# Shaping a minibinder against a bS18 acetyltransferase

The binder covers a patch built from the target's N-terminal strand, a neighbouring strand, a helix and the loop leading into that helix. Hydrophobic side chains fill much of the middle, with charged ones around the rim. The target is [ribosomal protein bS18]-alanine N-acetyltransferase from Bacillota, possibly one domain of the full protein.

Target sequence: MILREMLVDDLDQVMEIEQDLFHVPWTKEGFFTFLTRDDAMFLVVEEKEKILGYCGLLMVLDEGDITNVAVRRDRQKEGIGAFLMQSLIRLAAEREVTTIHLEVRVGNETAIRLYERMGFTGDGIRKAYYSDPVEDALLMTRHPE

Starting binder, 63 residues: DFDNLEVELTDKEKIGKRYYYAAEISFEGQKYRGNLLTESDDPEDVKKQFREAFEKGKITFVL

A model of the two together, with the target as the first chain:
């Protein structure tokens, strides 16, 4: 499976994944808007024309904010999330984006463990950040190696 | 058309049952970053996979 840039033609498959996994999904128009920006990097994992997962990064100077990290429900726990994150971090570093931030539901232990393996550490809590259900966010940051 | 395509593997890490590879791909004086996840542990097979992905226009990250 290969990592590549997200394209407009991917958005139907991306929306299928987004709507299956997230309680408050981004809209197709939201993804389209970010795909046209030079300060955003959106990536997909593809295998034989099938989109298996995606992630996004919004960049300002040497800092980035991860937006969505998603893997098809039937393809989770195969290392695809780790592949997405590792590729994103390396591509960001090549653009001199070396400090990366994210938010994650405090109860999402699987995602938190993945981010810890990728070098992220918790640096704060944002109370009642998420809705449906209401949940705190763990703020995590990866610092330059 | 792709006769002067060169692939150099620059990173390898095991992720579960698969291997992450990064490559630097040189073509017509330009360099590109490729990223691949595969079950293959054979460097020549992995280079072939990167070549095929580049030839299909799927590796576009310019260095």

All structures and outcomes here are model predictions, and none comes from an experiment. Each step mutates the best binder so far, called the parent, and is judged against it.

## Step 1. What happens with D11E, I15F and L37Y?

Result: The variant underperforms in silico and is dropped.

On the binder's first strand, E11 keeps the salt bridge to target R90, while F15 trades I15's contact with target G79 for Q86 and R117. On the third strand, Y37 keeps its backbone hydrogen bond to target M1, adds contact with G79 and I80, and hydrogen-bonds to the E78 backbone. The rings may be too bulky here, but no single mutation can be blamed.

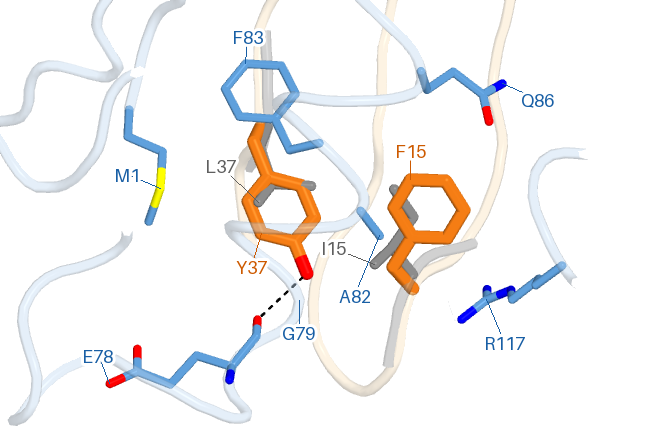
L37Y and I15F near target M1, E78, G79, A82, F83, Q86 and R117, with old side chains gray, new ones orange and target residues blue. Here and below, any dashes link polar atoms that lie close in one sampled model; a bond that most other predictions lack is treated as absent in the text.

## Step 2. How does N35D on the third strand fare?

Result: The mutation is predicted to be harmless but no help, so the parent stays.

Like N35, D35 pairs its backbone with target L3 and lies against L3 and S87. It adds contact with target F83, while binder R33 loses target L91 and binder L63 loses target E94. The similar size and preserved backbone pairing may explain why the new charge is tolerated.

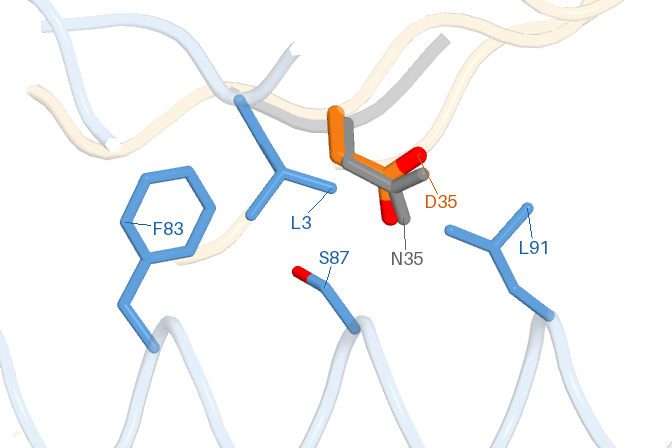
N35D beside target L3, F83, S87 and L91.

## Step 3. What do I15M, L37P and K58Q do together?

Result: This variant is far less likely to bind, by the model, and is discarded.

It has no reliable docked position, so only the old contacts can be read. Binder I15 rests on target G79 and A82, L37 pairs with target M1, and the loop residue K58 forms a salt bridge to target E46. Proline lacks the backbone NH used in strand pairing, and glutamine lacks lysine's charge. Either could contribute, as could the change at 15.

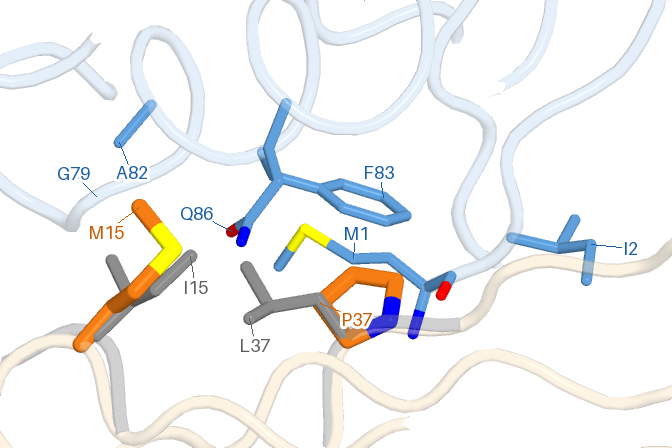
I15M and L37P laid onto the parent's pose, near target M1, I2, G79, A82, F83 and Q86.

## Step 4. What about I15L, K58R and I59E?

Result: The trio is predicted to impair binding severely, and the parent is kept.

Again the model cannot place the binder with confidence. In the parent, the loop residue I59 only grazes target I2, and a glutamate there could bring charge against a hydrophobic side chain. That is one possibility, since the residues facing target A82 and E46 change too.

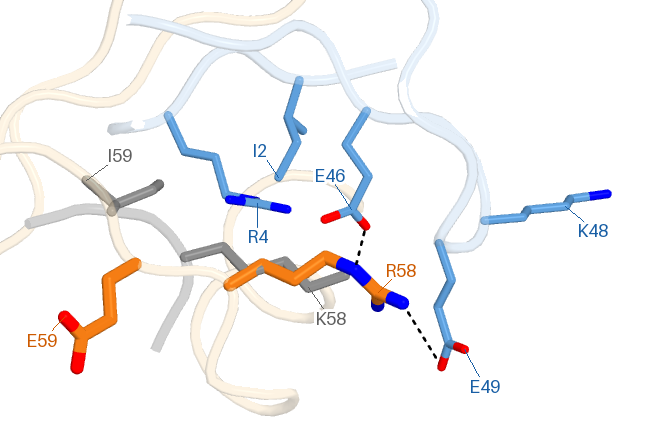
K58R and I59E with target I2, R4, E46, K48 and E49.

## Step 5. Does L36V on the third strand matter?

Result: The modelled interaction is about as strong as before, and L36 stays.

Valine still touches target I2, as leucine does. Binder A53 loses its own contact with I2, and binder N35 gains one with target F83. A slightly smaller aliphatic side chain appears sufficient.

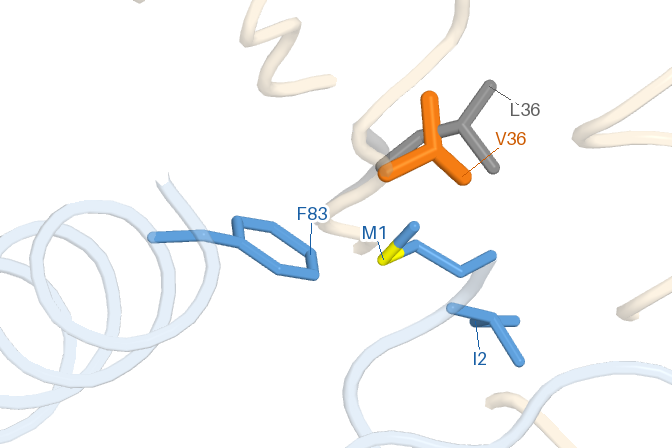
L36V near target M1, I2 and F83.

## Step 6. What follows from R33G on the same strand?

Result: The variant performs on a par with the parent in silico and is not adopted.

Binder R33 lies against target L91 and forms a salt bridge with E94, whereas glycine makes no lasting contact. The ion pair seems dispensable, perhaps because water competes for charges at the rim.

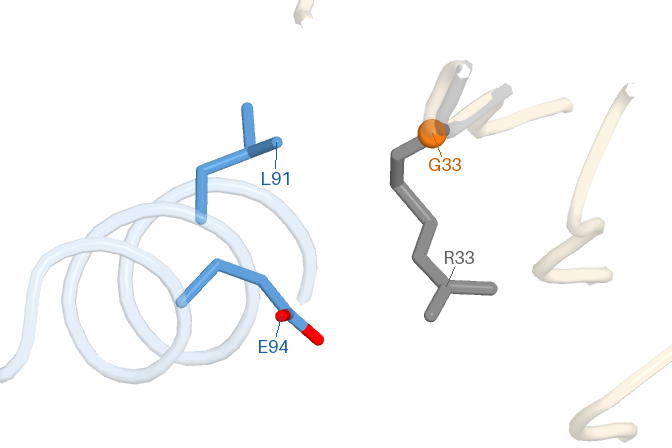
R33G opposite target L91 and E94.

## Step 7. How does R18Y on the second strand compare?

Result: R18Y is predicted to improve binding, and the variant becomes the parent.

Binder R18 touches target M1 and holds E78 through a salt bridge and a hydrogen bond to its backbone, but it also sits near the positive R75. Tyrosine keeps the M1 contact and hydrogen-bonds to E78 with no charge to repel R75. That relief plausibly outweighs the lost salt bridge. Binder N35 also gains contact with target F83.

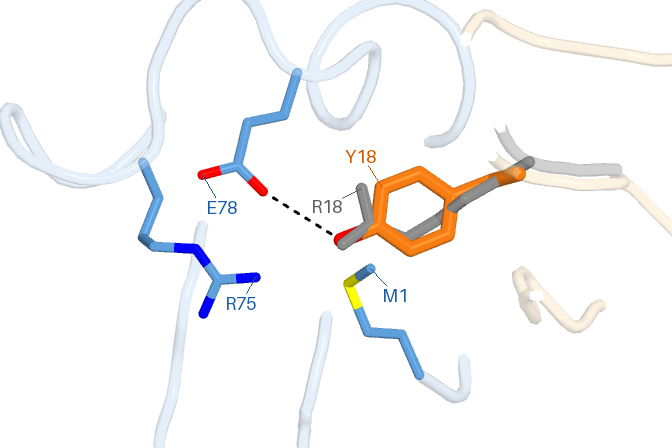
R18Y among target M1, R75 and E78.

## Step 8. What is the effect of A22V, further along that strand?

Result: The modelled interaction gets stronger, so V22 is carried forward.

Both residues touch target R90. Valine offers more nonpolar surface and generally suits strands better than alanine, and either property may help. Nearby, binder Y20 gains a hydrogen bond to target S87, and binder R33 no longer sits close to the like charge of R90.

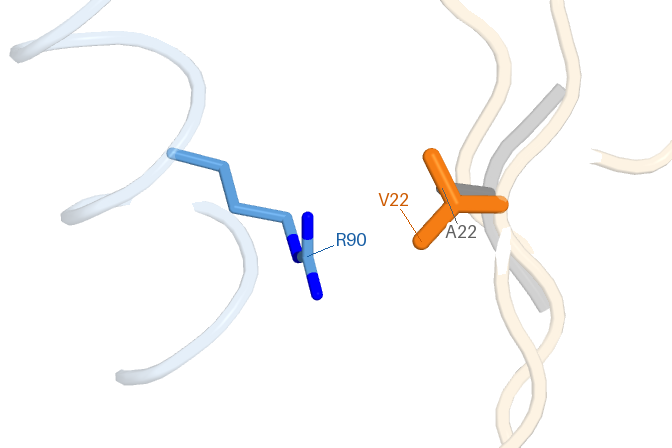
A22V against target R90.

## Step 9. What does the loop mutation K58R do alone?

Result: By the model, the variant is less likely to bind, and lysine stays.

In this parent, binder K58 lies against target R4 and forms a salt bridge with E46. Arginine keeps the bridge but replaces the snug R4 contact with a close approach of positive charges, a likely cost. Binder L63 also loses target E94. K58R may therefore have contributed to the outcome of step 4.

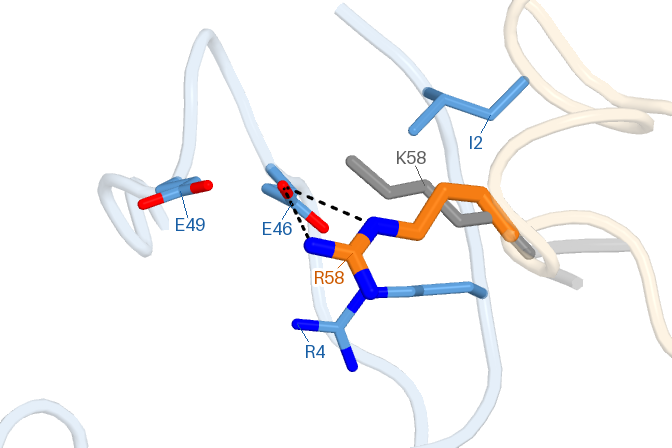
K58R near target I2, R4, E46 and E49.

## Step 10. And K48R, in the binder's helix?

Result: Predicted binding is essentially unchanged, and the parent stands.

Neither side chain has a lasting contact with the target, and the charge is conserved. Binder D11 stops nestling against target R90, at no apparent cost.

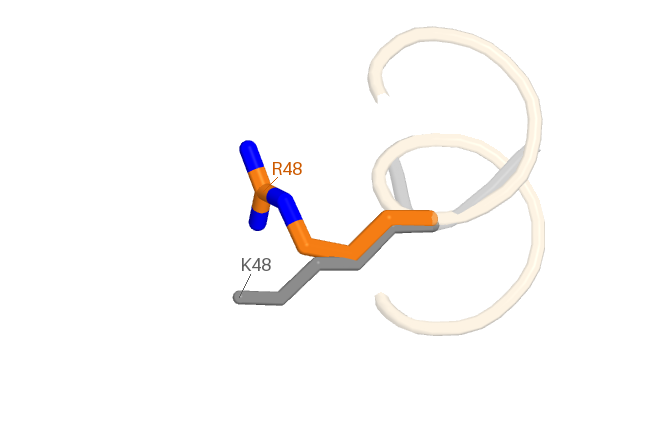
K48R, with no target residue close enough to be drawn.

## Step 11. How does E13T on the first strand turn out?

Result: The mutation is predicted to be harmful and is left behind.

Binder E13 hydrogen-bonds to target Q86, which the shorter threonine only brushes. Reach therefore seems to matter here. Binder I15 gains contact with target F83, while D11 loosens against R90.

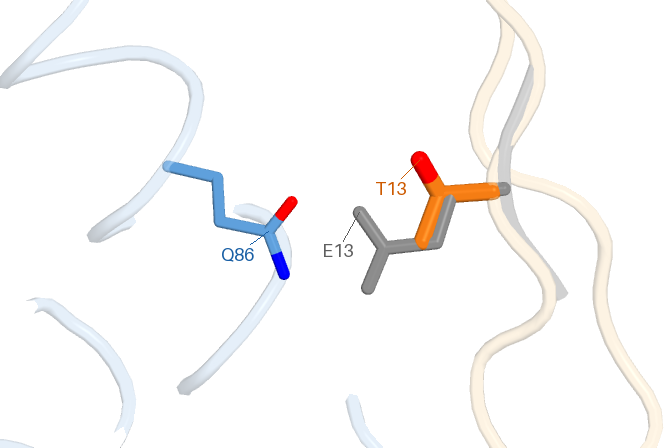
E13T beside target Q86.

## Step 12. What comes of T60H in the binder's loop?

Result: T60H underperforms the parent in silico, so threonine remains.

Binder T60 hydrogen-bonds to target E5. Histidine does too, and it adds a bond to the E5 backbone and close contact with R4 and E5. These richer contacts do not explain the outcome.

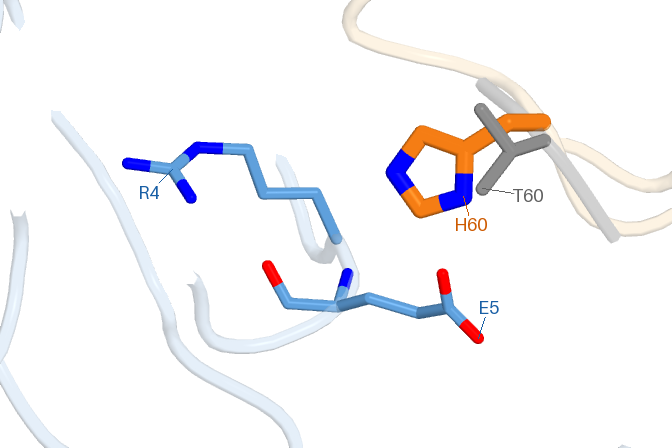
T60H next to target R4 and E5.

## Step 13. What does Y18R do, now that V22 is present?

Result: The modelled interaction gets much weaker, and Y18 is retained.

Arginine restores the salt bridge to target E78, along with the closeness to R75. Binder Y20 loses a hydrogen bond to target R90, and D11 loosens against the same residue. This agrees with step 7: tyrosine is favored with either alanine or valine at 22.

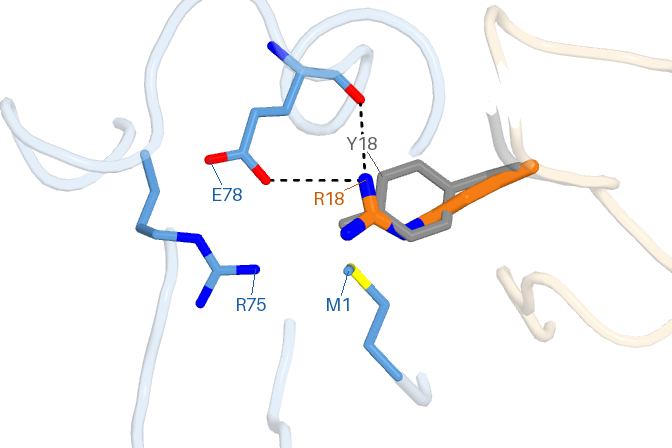
Y18R with target M1, R75 and E78.

## Step 14. How does L37F fare on the third strand?

Result: The model makes this variant far less likely to bind, and it is dropped.

Phenylalanine keeps leucine's backbone pairing with target M1 and its contacts with M1, I80 and F83, and it also reaches G79. Binder K58 gains a salt bridge to target E49, while D11 loosens against R90. The contacts show no clear cause, but a ring may crowd this site, which would also fit L37Y in step 1.

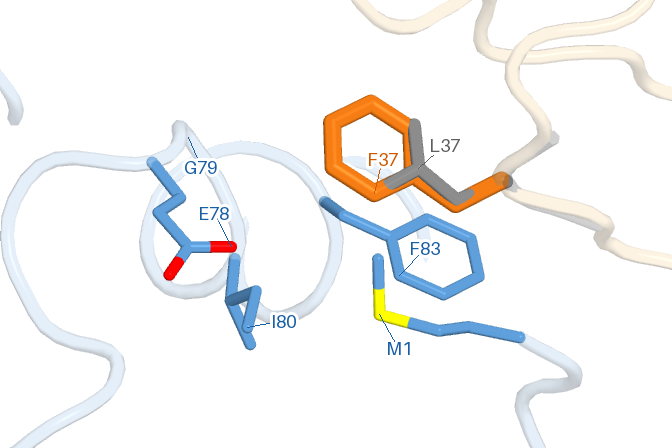
L37F among target M1, E78, G79, I80 and F83.

## Step 15. What about its neighbour, L36F?

Result: L36F is predicted to be very harmful, so the parent is unchanged.

The ring touches target M1 as well as leucine's partner I2. Elsewhere, binder D11, R33 and N35 lose close contact with target R90, L91 and F83, respectively. Since valine is tolerated, extra bulk may be shifting the binder's sheet against the target helix.

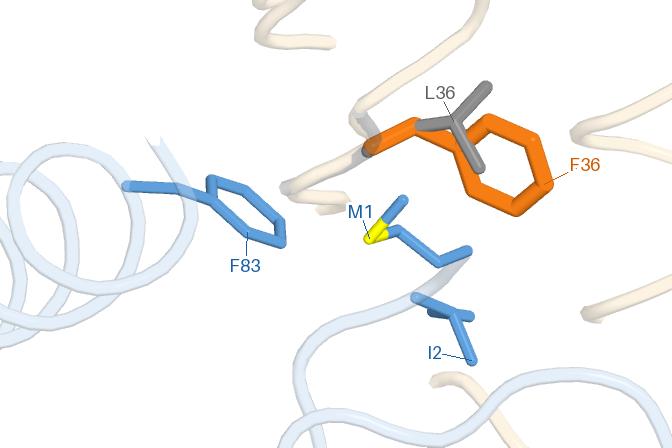
L36F near target M1, I2 and F83.

## Step 16. What do E24V, R33A and N35F do together?

Result: The variant outperforms the parent in silico, and all three mutations are kept.

Binder F35 preserves the backbone pairing with target L3 and the contacts with L3, F83 and S87, and extends to R90 and L91. A33 gives up arginine's contacts with target L91 and E94, a loss already tolerated in step 6. Position 24, on the second strand, has no lasting target contact before or after, and binder Y20 loses its hydrogen bond to target R90. Better hydrophobic coverage by F35 is a plausible explanation, though no variant isolates it.

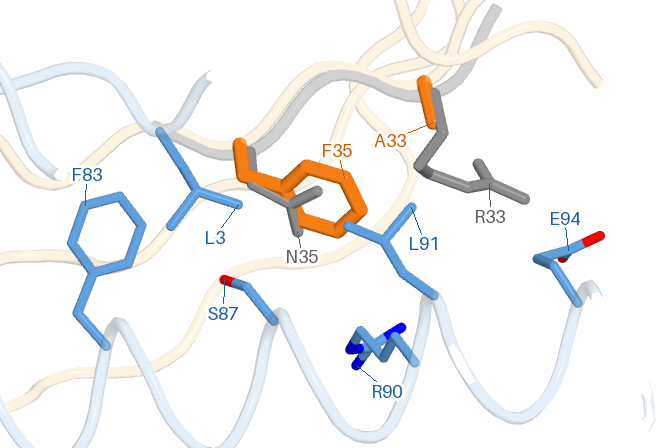
N35F and R33A facing target L3, F83, S87, R90, L91 and E94.

## What does this target want from a binder?

The best design comes from step 16 and carries R18Y, A22V, E24V, R33A and N35F. It is far more likely to bind than the starting design, by the model, and its predicted interface is confident.

Final binder: DFDNLEVELTDKEKIGKYYYYVAVISFEGQKYAGFLLTESDDPEDVKKQFREAFEKGKITFVL

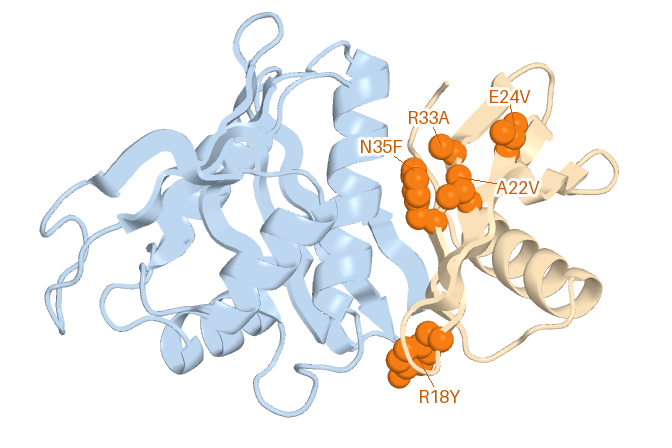
The final complex, with the target pale blue, the binder pale orange and side chains that differ from the start as orange spheres.

The predictions favor a binder strand whose backbone pairs with target L3 and M1 through positions 35 and 37. They favor leucine at 37, leucine or valine at 36 against target I2, and, in combination with V24 and A33, phenylalanine at 35. Binder Y20 against target F83, Q86 and S87, and F61 against target L3, L43 and L91, also form part of the interface, though neither is varied.

Around this centre, the model prefers a neutral tyrosine at 18 near target R75 and E78, valine at 22 against target R90, glutamate at 13 to reach target Q86, lysine at 58 for target E46, and threonine at 60 for target E5. The salt bridge from position 33 appears optional.

The predictions argue against aromatic rings at 36 and 37, arginine at 18 or 58 where it meets a target arginine, threonine at 13 and histidine at 60. Extra contacts alone are no guarantee of stronger modelled binding.